Substitutions in a minibinder designed against a bacterial S23 ribosomal protein

The starting design was an 88-residue helical minibinder that lay against a bacterial S23 ribosomal protein mainly through its first helix. No binding was measured; all structures and outcomes described here came from computational prediction.

Target sequence: MATGIENLIIYKQSERIEIFLHKFTEKFPVDERYRMVDQIRRASNAISSNIAESYGRYSYKEKVRYMHIARGEASELRQLIIRAQKKNYIKEDSMKFVEEKITELMKGINGYIKFLRNKDNQLTA

Starting binder sequence: SDDDEEAEEDYDDLKAAALLMIENSDDEDATNAVQEALDDIREAVDESDDSDEVLEGGVERLRAIAREFGLDPSDLNEFAARLARSRQ

In the middle of helix 1, binder residues Ala16, Leu19 and Leu20 covered an aromatic patch formed by target Phe20, Phe24 and Phe97. Toward the helix's start, binder Glu9, Asp12 and Asp13 formed salt bridges with target Lys12, Lys101 and Arg16, respectively. At its far end, binder Glu23 hydrogen-bonded to target Ser94 and the backbone of Lys91. From helix 2, binder Gln35 hydrogen-bonded to target Asp93, and from helix 4, binder Asp75 and Glu78 paired with target Lys23.

Each mutant was made from, and compared with, the best design up to that point, termed the template. All substitutions were in the binder.

(1) What E5D with L19F produced was much weaker predicted binding, and the template was retained. Binder Leu19 had lain against target Phe24 and Phe97, whereas Phe19 kept only Phe97, suggesting that the rigid ring fitted less well between them. Shortening Glu5 removed only a marginal contact with target Ile9. Nearby, binder Glu9 gained a salt bridge to target Arg16 but lost its backbone hydrogen bond there.

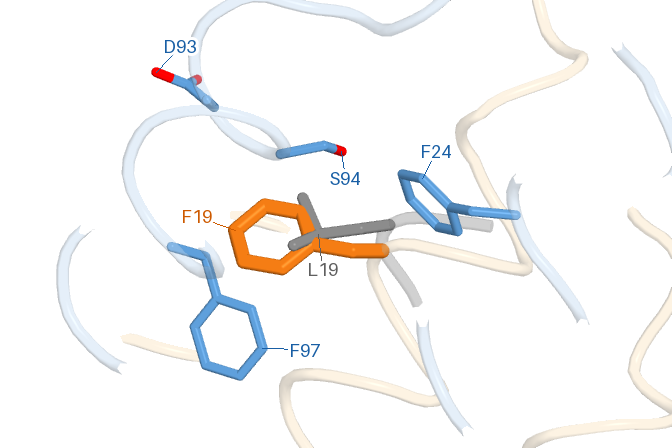
L19F is shown with target Phe24, Asp93, Ser94 and Phe97, with the old side chain in gray, the new one in orange and target residues in blue. These views use one predicted model apiece and draw its polar contacts as dashes; the discussion ignores those that don't recur across predictions.

(2) All told, the D13N/L19Y/N24D mutant was predicted to bind far more weakly, and it was discarded. Neutralizing binder Asp13 removed its salt bridge with target Arg16. Tyr19 touched target Asp93 and Phe97 but, like phenylalanine, lost Phe24. A new salt bridge from binder Asp24 to target Lys27 apparently did not compensate.

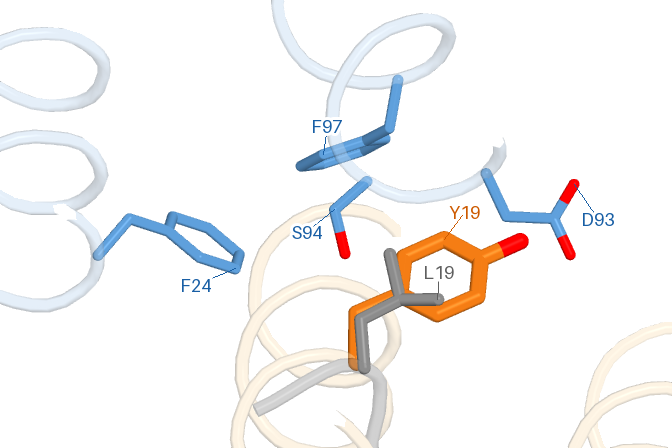
L19Y is shown with target Phe24, Asp93, Ser94 and Phe97.

(3) For the modelled complex, A16V with P73A was an affinity-enhancing change, and this mutant became the template. Binder Val16 kept alanine's contacts with target Phe20 and Phe97 and also reached Phe24, so its extra methyl groups plausibly filled the aromatic patch better. Loop position 73 stayed clear of the target, although the neighboring Asp75 and Glu78 lost their salt bridges to target Lys23. The separate contributions of the substitutions were not resolved.

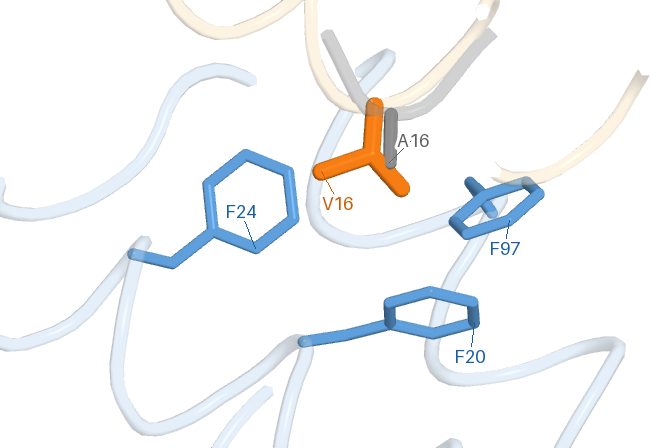
A16V is shown with target Phe20, Phe24 and Phe97.

(4) K15A, L20Y and E23D together probably impaired binding, according to the prediction, and were not kept. Binder Asp23 preserved the hydrogen bonds to target Lys91 and Ser94, but was too short to lie along Phe24 and Lys27 as glutamate had. Ala15 still touched target Phe97, and Tyr20 kept leucine's contacts while adding a hydrogen bond to target Glu26. Reduced packing at position 23 was one possible cause.

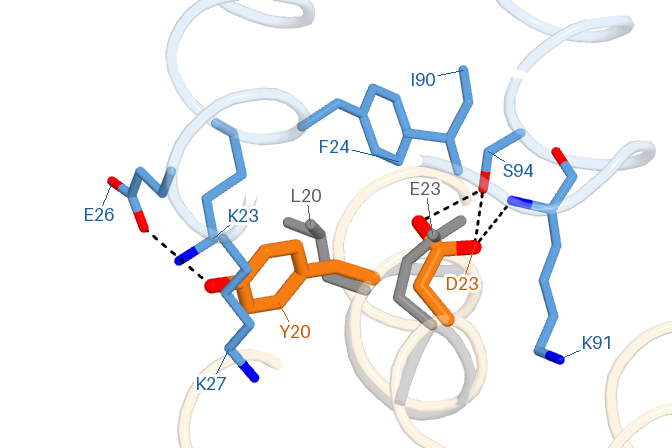
E23D and L20Y are shown with target Lys23, Phe24, Glu26, Lys27, Lys91 and Ser94.

(5) In the L20Y/S25D/T31Q mutant, predicted recognition of the target was poorer, leaving the template unchanged. Binder Tyr20 again hydrogen-bonded to target Glu26, but this time lost Phe24. The backbone hydrogen bonds from binder positions 22 and 25 to target Lys91 also disappeared, while position 31 remained peripheral. The added polar contact seemed a poor exchange for these losses.

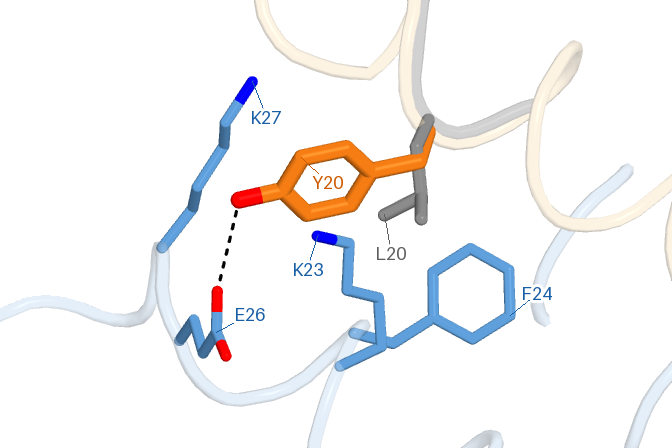
L20Y is shown with target Lys23, Phe24, Glu26 and Lys27.

(6) What V16E and L20M yielded was far weaker predicted binding, and both were dropped. The mutant could not be placed reliably on the target, so its contacts were unknown. Binder Val16 had sat among the target's phenylalanines, where burying a carboxylate would be costly. This was the likelier problem, although the flexible Met20 may have contributed.

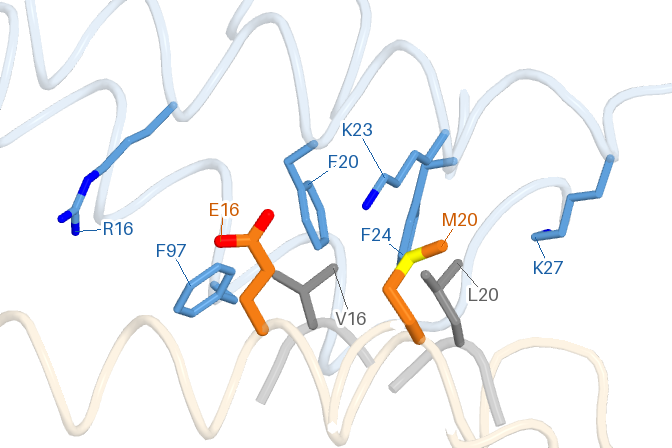
V16E and L20M are shown with target Arg16, Phe20, Lys23, Phe24, Lys27 and Phe97.

(7) Overall, the D12G/L19Q/L20M mutant was computed to bind much more weakly and was set aside. Its position on the target was also uncertain. Glycine removed the binder carboxylate that had paired with target Lys101 and may have loosened the helix, while Gln19 put a polar amide where leucine had met target Phe24 and Phe97. The effect of Met20 again could not be separated.

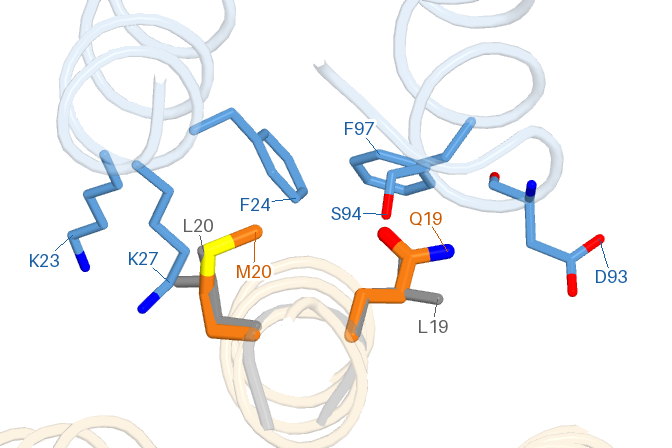
L19Q and L20M are shown with target Lys23, Phe24, Lys27, Asp93 and Phe97, with the mutant laid onto the template's pose.

(8) For the binder in complex with the target, D13E/K15W/N24Q was predicted to be a strongly affinity-reducing change, and the template stood. No dependable binding geometry emerged. Previously, binder Asp13 had paired with target Arg16, Lys15 had rested against Phe97, and Asn24 had grazed Lys27. Bulky Trp15 might have crowded the interface, but no contacts were available to support this.

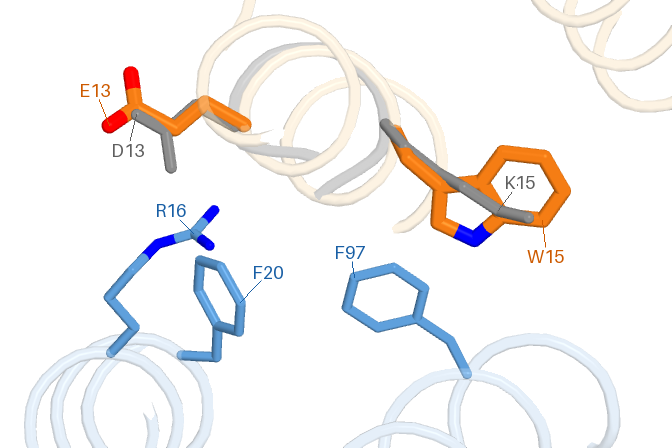
D13E and K15W are shown with target Arg16, Phe20 and Phe97.

(9) E9I, D12E and N24E in combination probably impaired binding severely, as modelled, and were not adopted. Binder Glu9 had formed a salt bridge with target Lys12 and a backbone hydrogen bond with Arg16, whereas Ile9 made no lasting contact. The longer Glu12 paired with both target Arg16 and Lys101, and position 24 remained marginal. The extra pairing apparently could not replace what Glu9 had supplied.

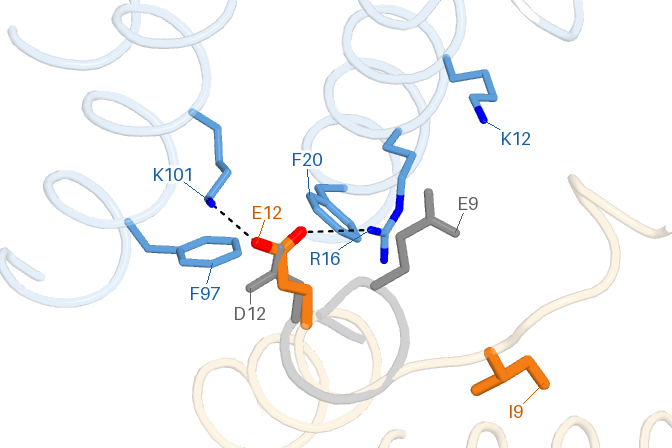
D12E and E9I are shown with target Lys12, Arg16, Phe20, Phe97 and Lys101.

(10) In the I22Q/E23W/S25E mutant, computed recognition of the target was poorer, so the template was kept. Binder Trp23 spread over target Phe24, Lys27, Phe28 and Ile90 but gave up the hydrogen bonds to Lys91 and Ser94. Binder Gln35 also lost its bond to target Asp93. Positions 22 and 25 kept their backbone bonds to Lys91. Hydrophobic surface seemed an inadequate replacement for glutamate's polar contacts.

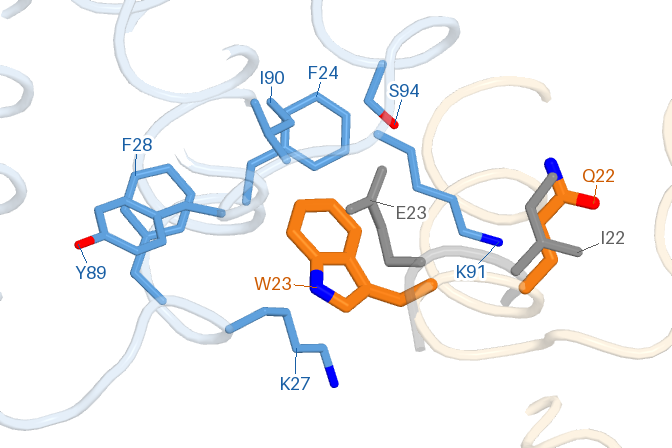
E23W and I22Q are shown with target Phe24, Lys27, Phe28, Ile90, Lys91 and Ser94.

(11) What E9P with S25L produced was weaker predicted binding, and neither was carried forward. Binder Pro9, which lacks both a charge and a backbone NH, lost the contacts with target Lys12 and Arg16, although binder Asp10 gained a salt bridge to Arg16. Leu25 preserved the backbone bond to target Lys91, making position 9 the more likely source of the decline.

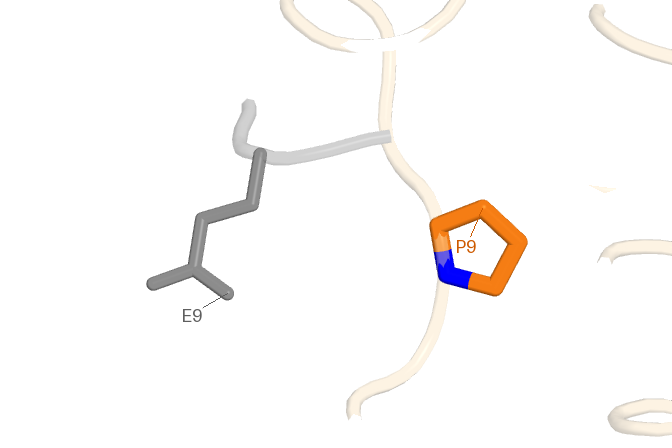
E9P is shown with the old binder laid onto the new pose and no target residue near enough to be drawn.

(12) All told, the E9R/D12Y/L19I mutant bound far more weakly in the prediction and was discarded. Binder Arg9 brought a positive charge beside target Lys12 and Arg16, and Tyr12 exchanged the salt bridge with Lys101 for uncharged contacts. Ile19 kept only target Phe97, and binder Val16 also lost Phe24. Both charge pairing and hydrophobic fit appeared to suffer, despite restored salt bridges from helix 4 to target Lys23.

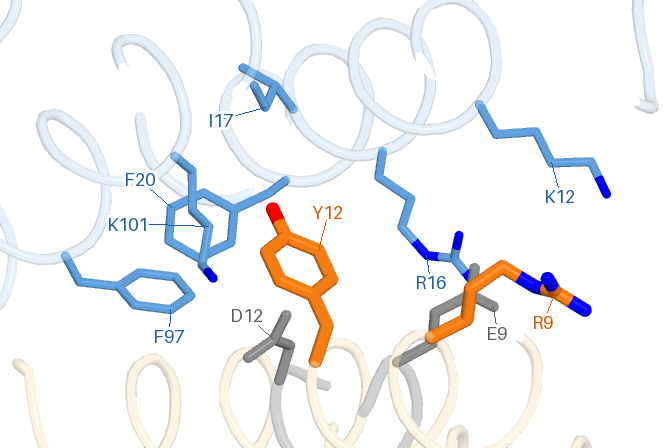
D12Y and E9R are shown with target Lys12, Arg16, Phe20, Phe97 and Lys101.

(13) For the modelled complex, E9Y with L20T was a strongly affinity-reducing change, and the template remained. Binder Tyr9 still lay against target Lys12 and Arg16 and kept the backbone hydrogen bond, but could form no salt bridge. The smaller, more polar Thr20 only brushed target Lys23 and Phe24 and lost Lys27. Either loss could have accounted for the result.

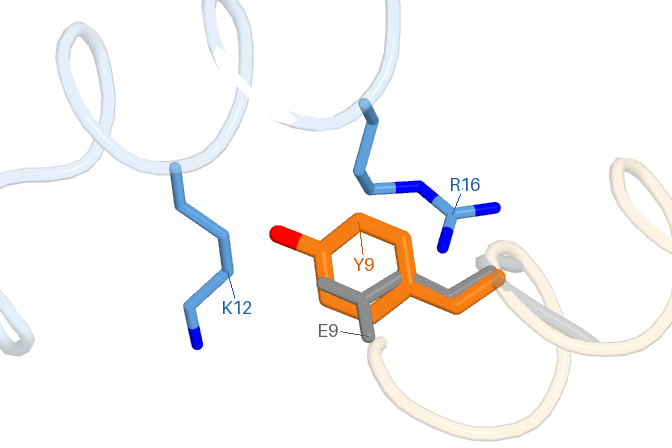
E9Y is shown with target Lys12 and Arg16.

(14) E23R with R82L probably impaired binding greatly, on the computed evidence, and was not kept. Binder Arg23 lost the hydrogen bonds to target Lys91 and Ser94 and placed its positive charge near Lys27, where repulsion would be expected. Position 82 in helix 4 had no persistent target contact before or after, though an indirect effect could not be excluded.

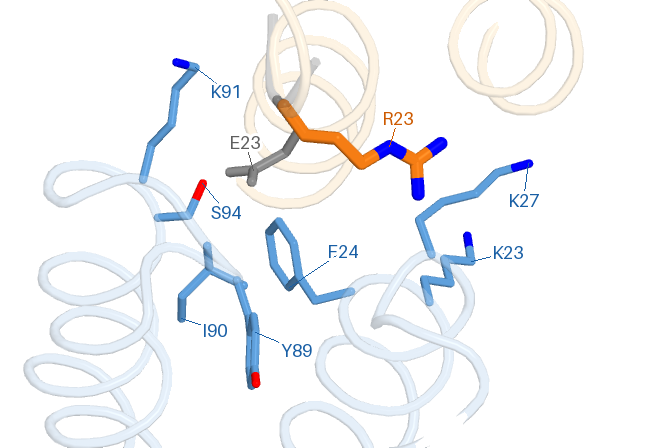
E23R is shown with target Phe24, Lys27, Lys91 and Ser94.

(15) In the L20A/R82L mutant, predicted recognition was much poorer, and the template was unchanged. Binder Leu20 had filled the space against target Lys23, Phe24 and Lys27, which alanine scarcely reached. As with threonine, a shorter side chain probably left this site underfilled. Leu82 again stayed off the target, and a salt bridge regained between binder Asp75 and target Lys23 did not rescue the mutant.

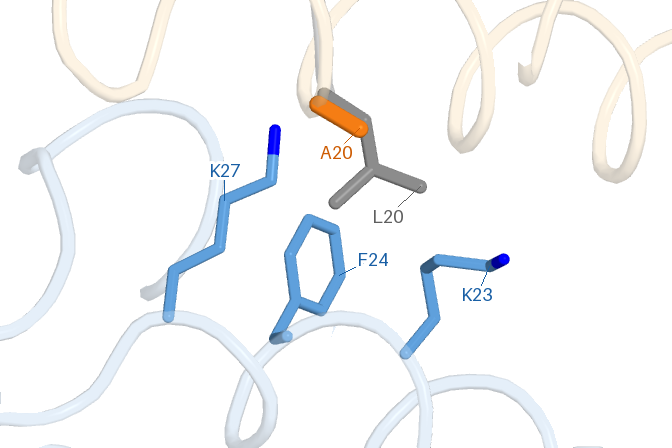
L20A is shown with target Lys23, Phe24 and Lys27.

(16) What I22T, T31V and Q35R together produced was tighter predicted binding, and this mutant became the template. In helix 2, binder Arg35 converted glutamine's hydrogen bond with target Asp93 into a salt bridge. Thr22 lost the backbone bond to target Lys91, and Val31 only skimmed Asp93. The new charge pair was the most plausible source of the gain, although Q35R was not tested alone.

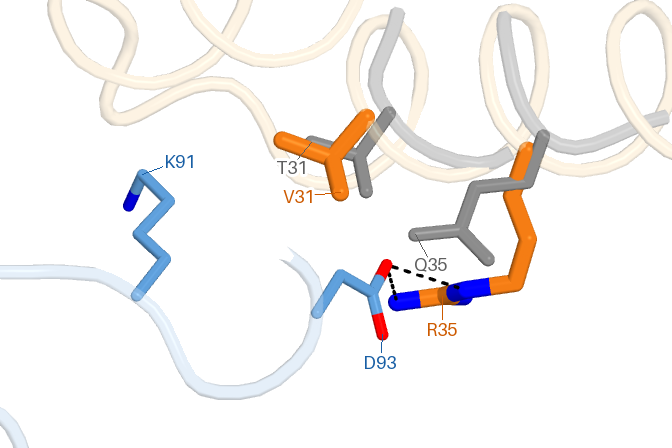
Q35R and T31V are shown with target Lys91 and Asp93.

(17) On the whole, the V16A/E23L/R82L mutant was predicted to bind far more weakly and was set aside. With alanine restored at binder position 16, both it and Leu19 lost target Phe24. Leu23 made nonpolar contacts and a backbone-to-backbone hydrogen bond with target Lys91, but lacked glutamate's side-chain bonds. Removing binder Arg82, which in this template lay near the similarly charged target Lys23, did not offset these losses, nor did renewed salt bridges to that lysine.

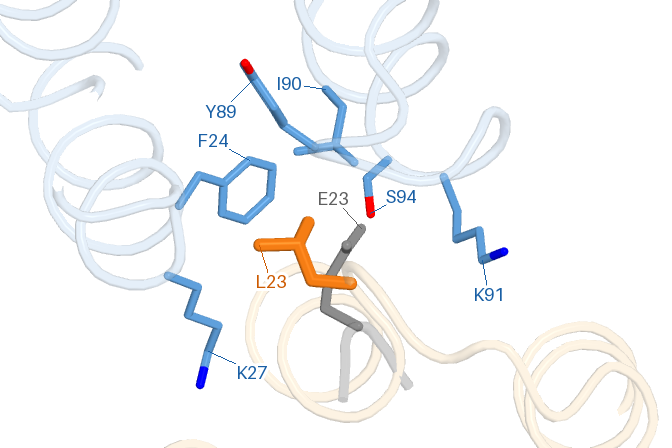
E23L is shown with target Phe24, Lys27, Ile90, Lys91 and Ser94.

(18) For the complex, E53G with L83F was predicted to be an essentially affinity-neutral change, and the template was retained. Binder positions 53 and 83, in helices 3 and 4, made no sustained contact with the target in either form, which was consistent with the lack of effect.

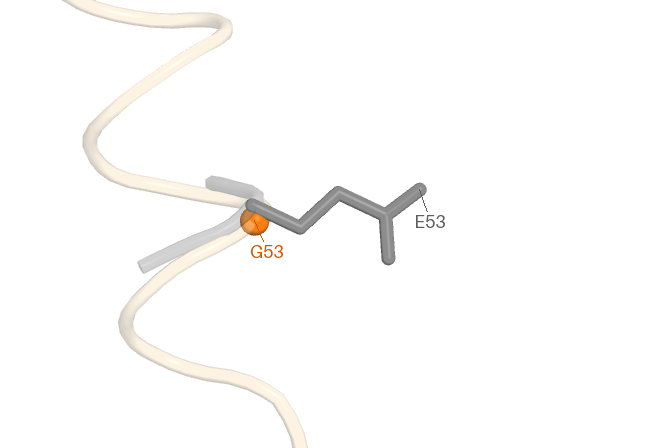
E53G is shown with no target residue near enough to be drawn.

(19) E8D with E23Y probably impaired binding, as predicted, and was not adopted. Shortening binder Glu8 withdrew its negative charge from the vicinity of target Glu104. Tyr23 lay against target Phe24, Lys27 and Lys91 and hydrogen-bonded to the backbone of Tyr89, but lost the bonds to Lys91 and Ser94. That loss probably outweighed any relief of repulsion.

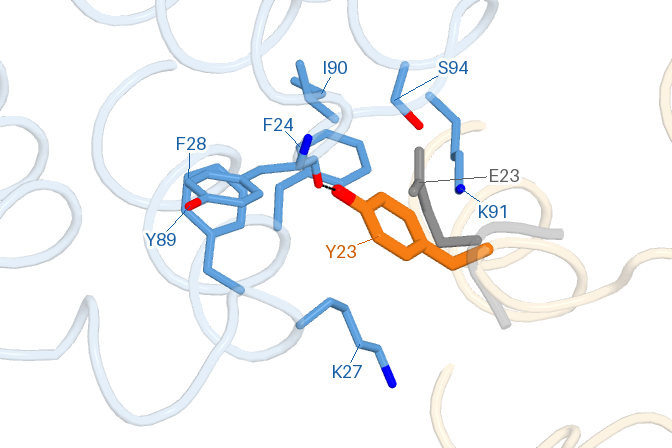
E23Y is shown with target Phe24, Lys27, Tyr89, Lys91 and Ser94.

The best design overall was mutant 16, which carried A16V, I22T, T31V, Q35R and P73A. Its predicted binding was far better than that of the starting design, and its interface was modelled with confidence.

Final binder sequence: SDDDEEAEEDYDDLKVAALLMTENSDDEDAVNAVREALDDIREAVDESDDSDEVLEGGVERLRAIAREFGLDASDLNEFAARLARSRQ

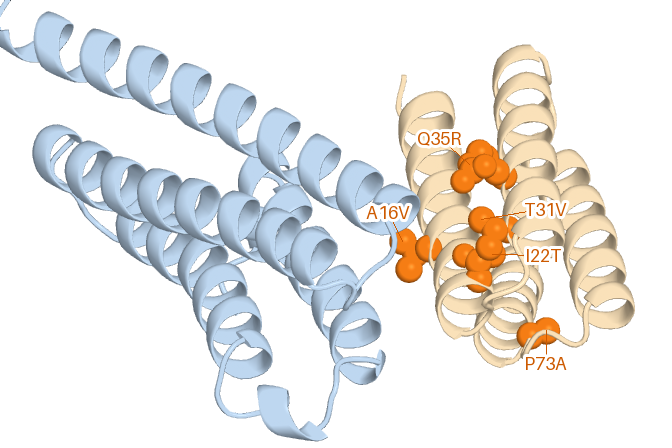
The whole final complex is shown with the target in pale blue, the binder in pale orange and the side chains that differ from the start as orange spheres.

Because substitutions were always tested in groups, the preferences at individual positions were inferred. At the center, the predictions favored branched aliphatic side chains against target Phe20, Phe24 and Phe97, with valine at binder position 16 and leucine at 19 and 20. Every mutant that replaced either leucine fared worse, whether with an aromatic, polar, smaller or similarly sized residue, as did the one with a charge at 16.

Around this center, the predictions favored complementary charges: binder Glu9, Asp12 and Asp13 facing target Lys12, Lys101 and Arg16, and binder Arg35 facing target Asp93. Position 23 was best served by glutamate, which combined packing against target Phe24 with hydrogen bonds to Ser94 and the Lys91 backbone. Salt bridges from helix 4 to target Lys23 appeared dispensable. The changes to avoid, by these predictions, were positive charge at binder positions 9 and 23, shorter side chains at 20, and the exchange of well-placed carboxylates for hydrophobic bulk.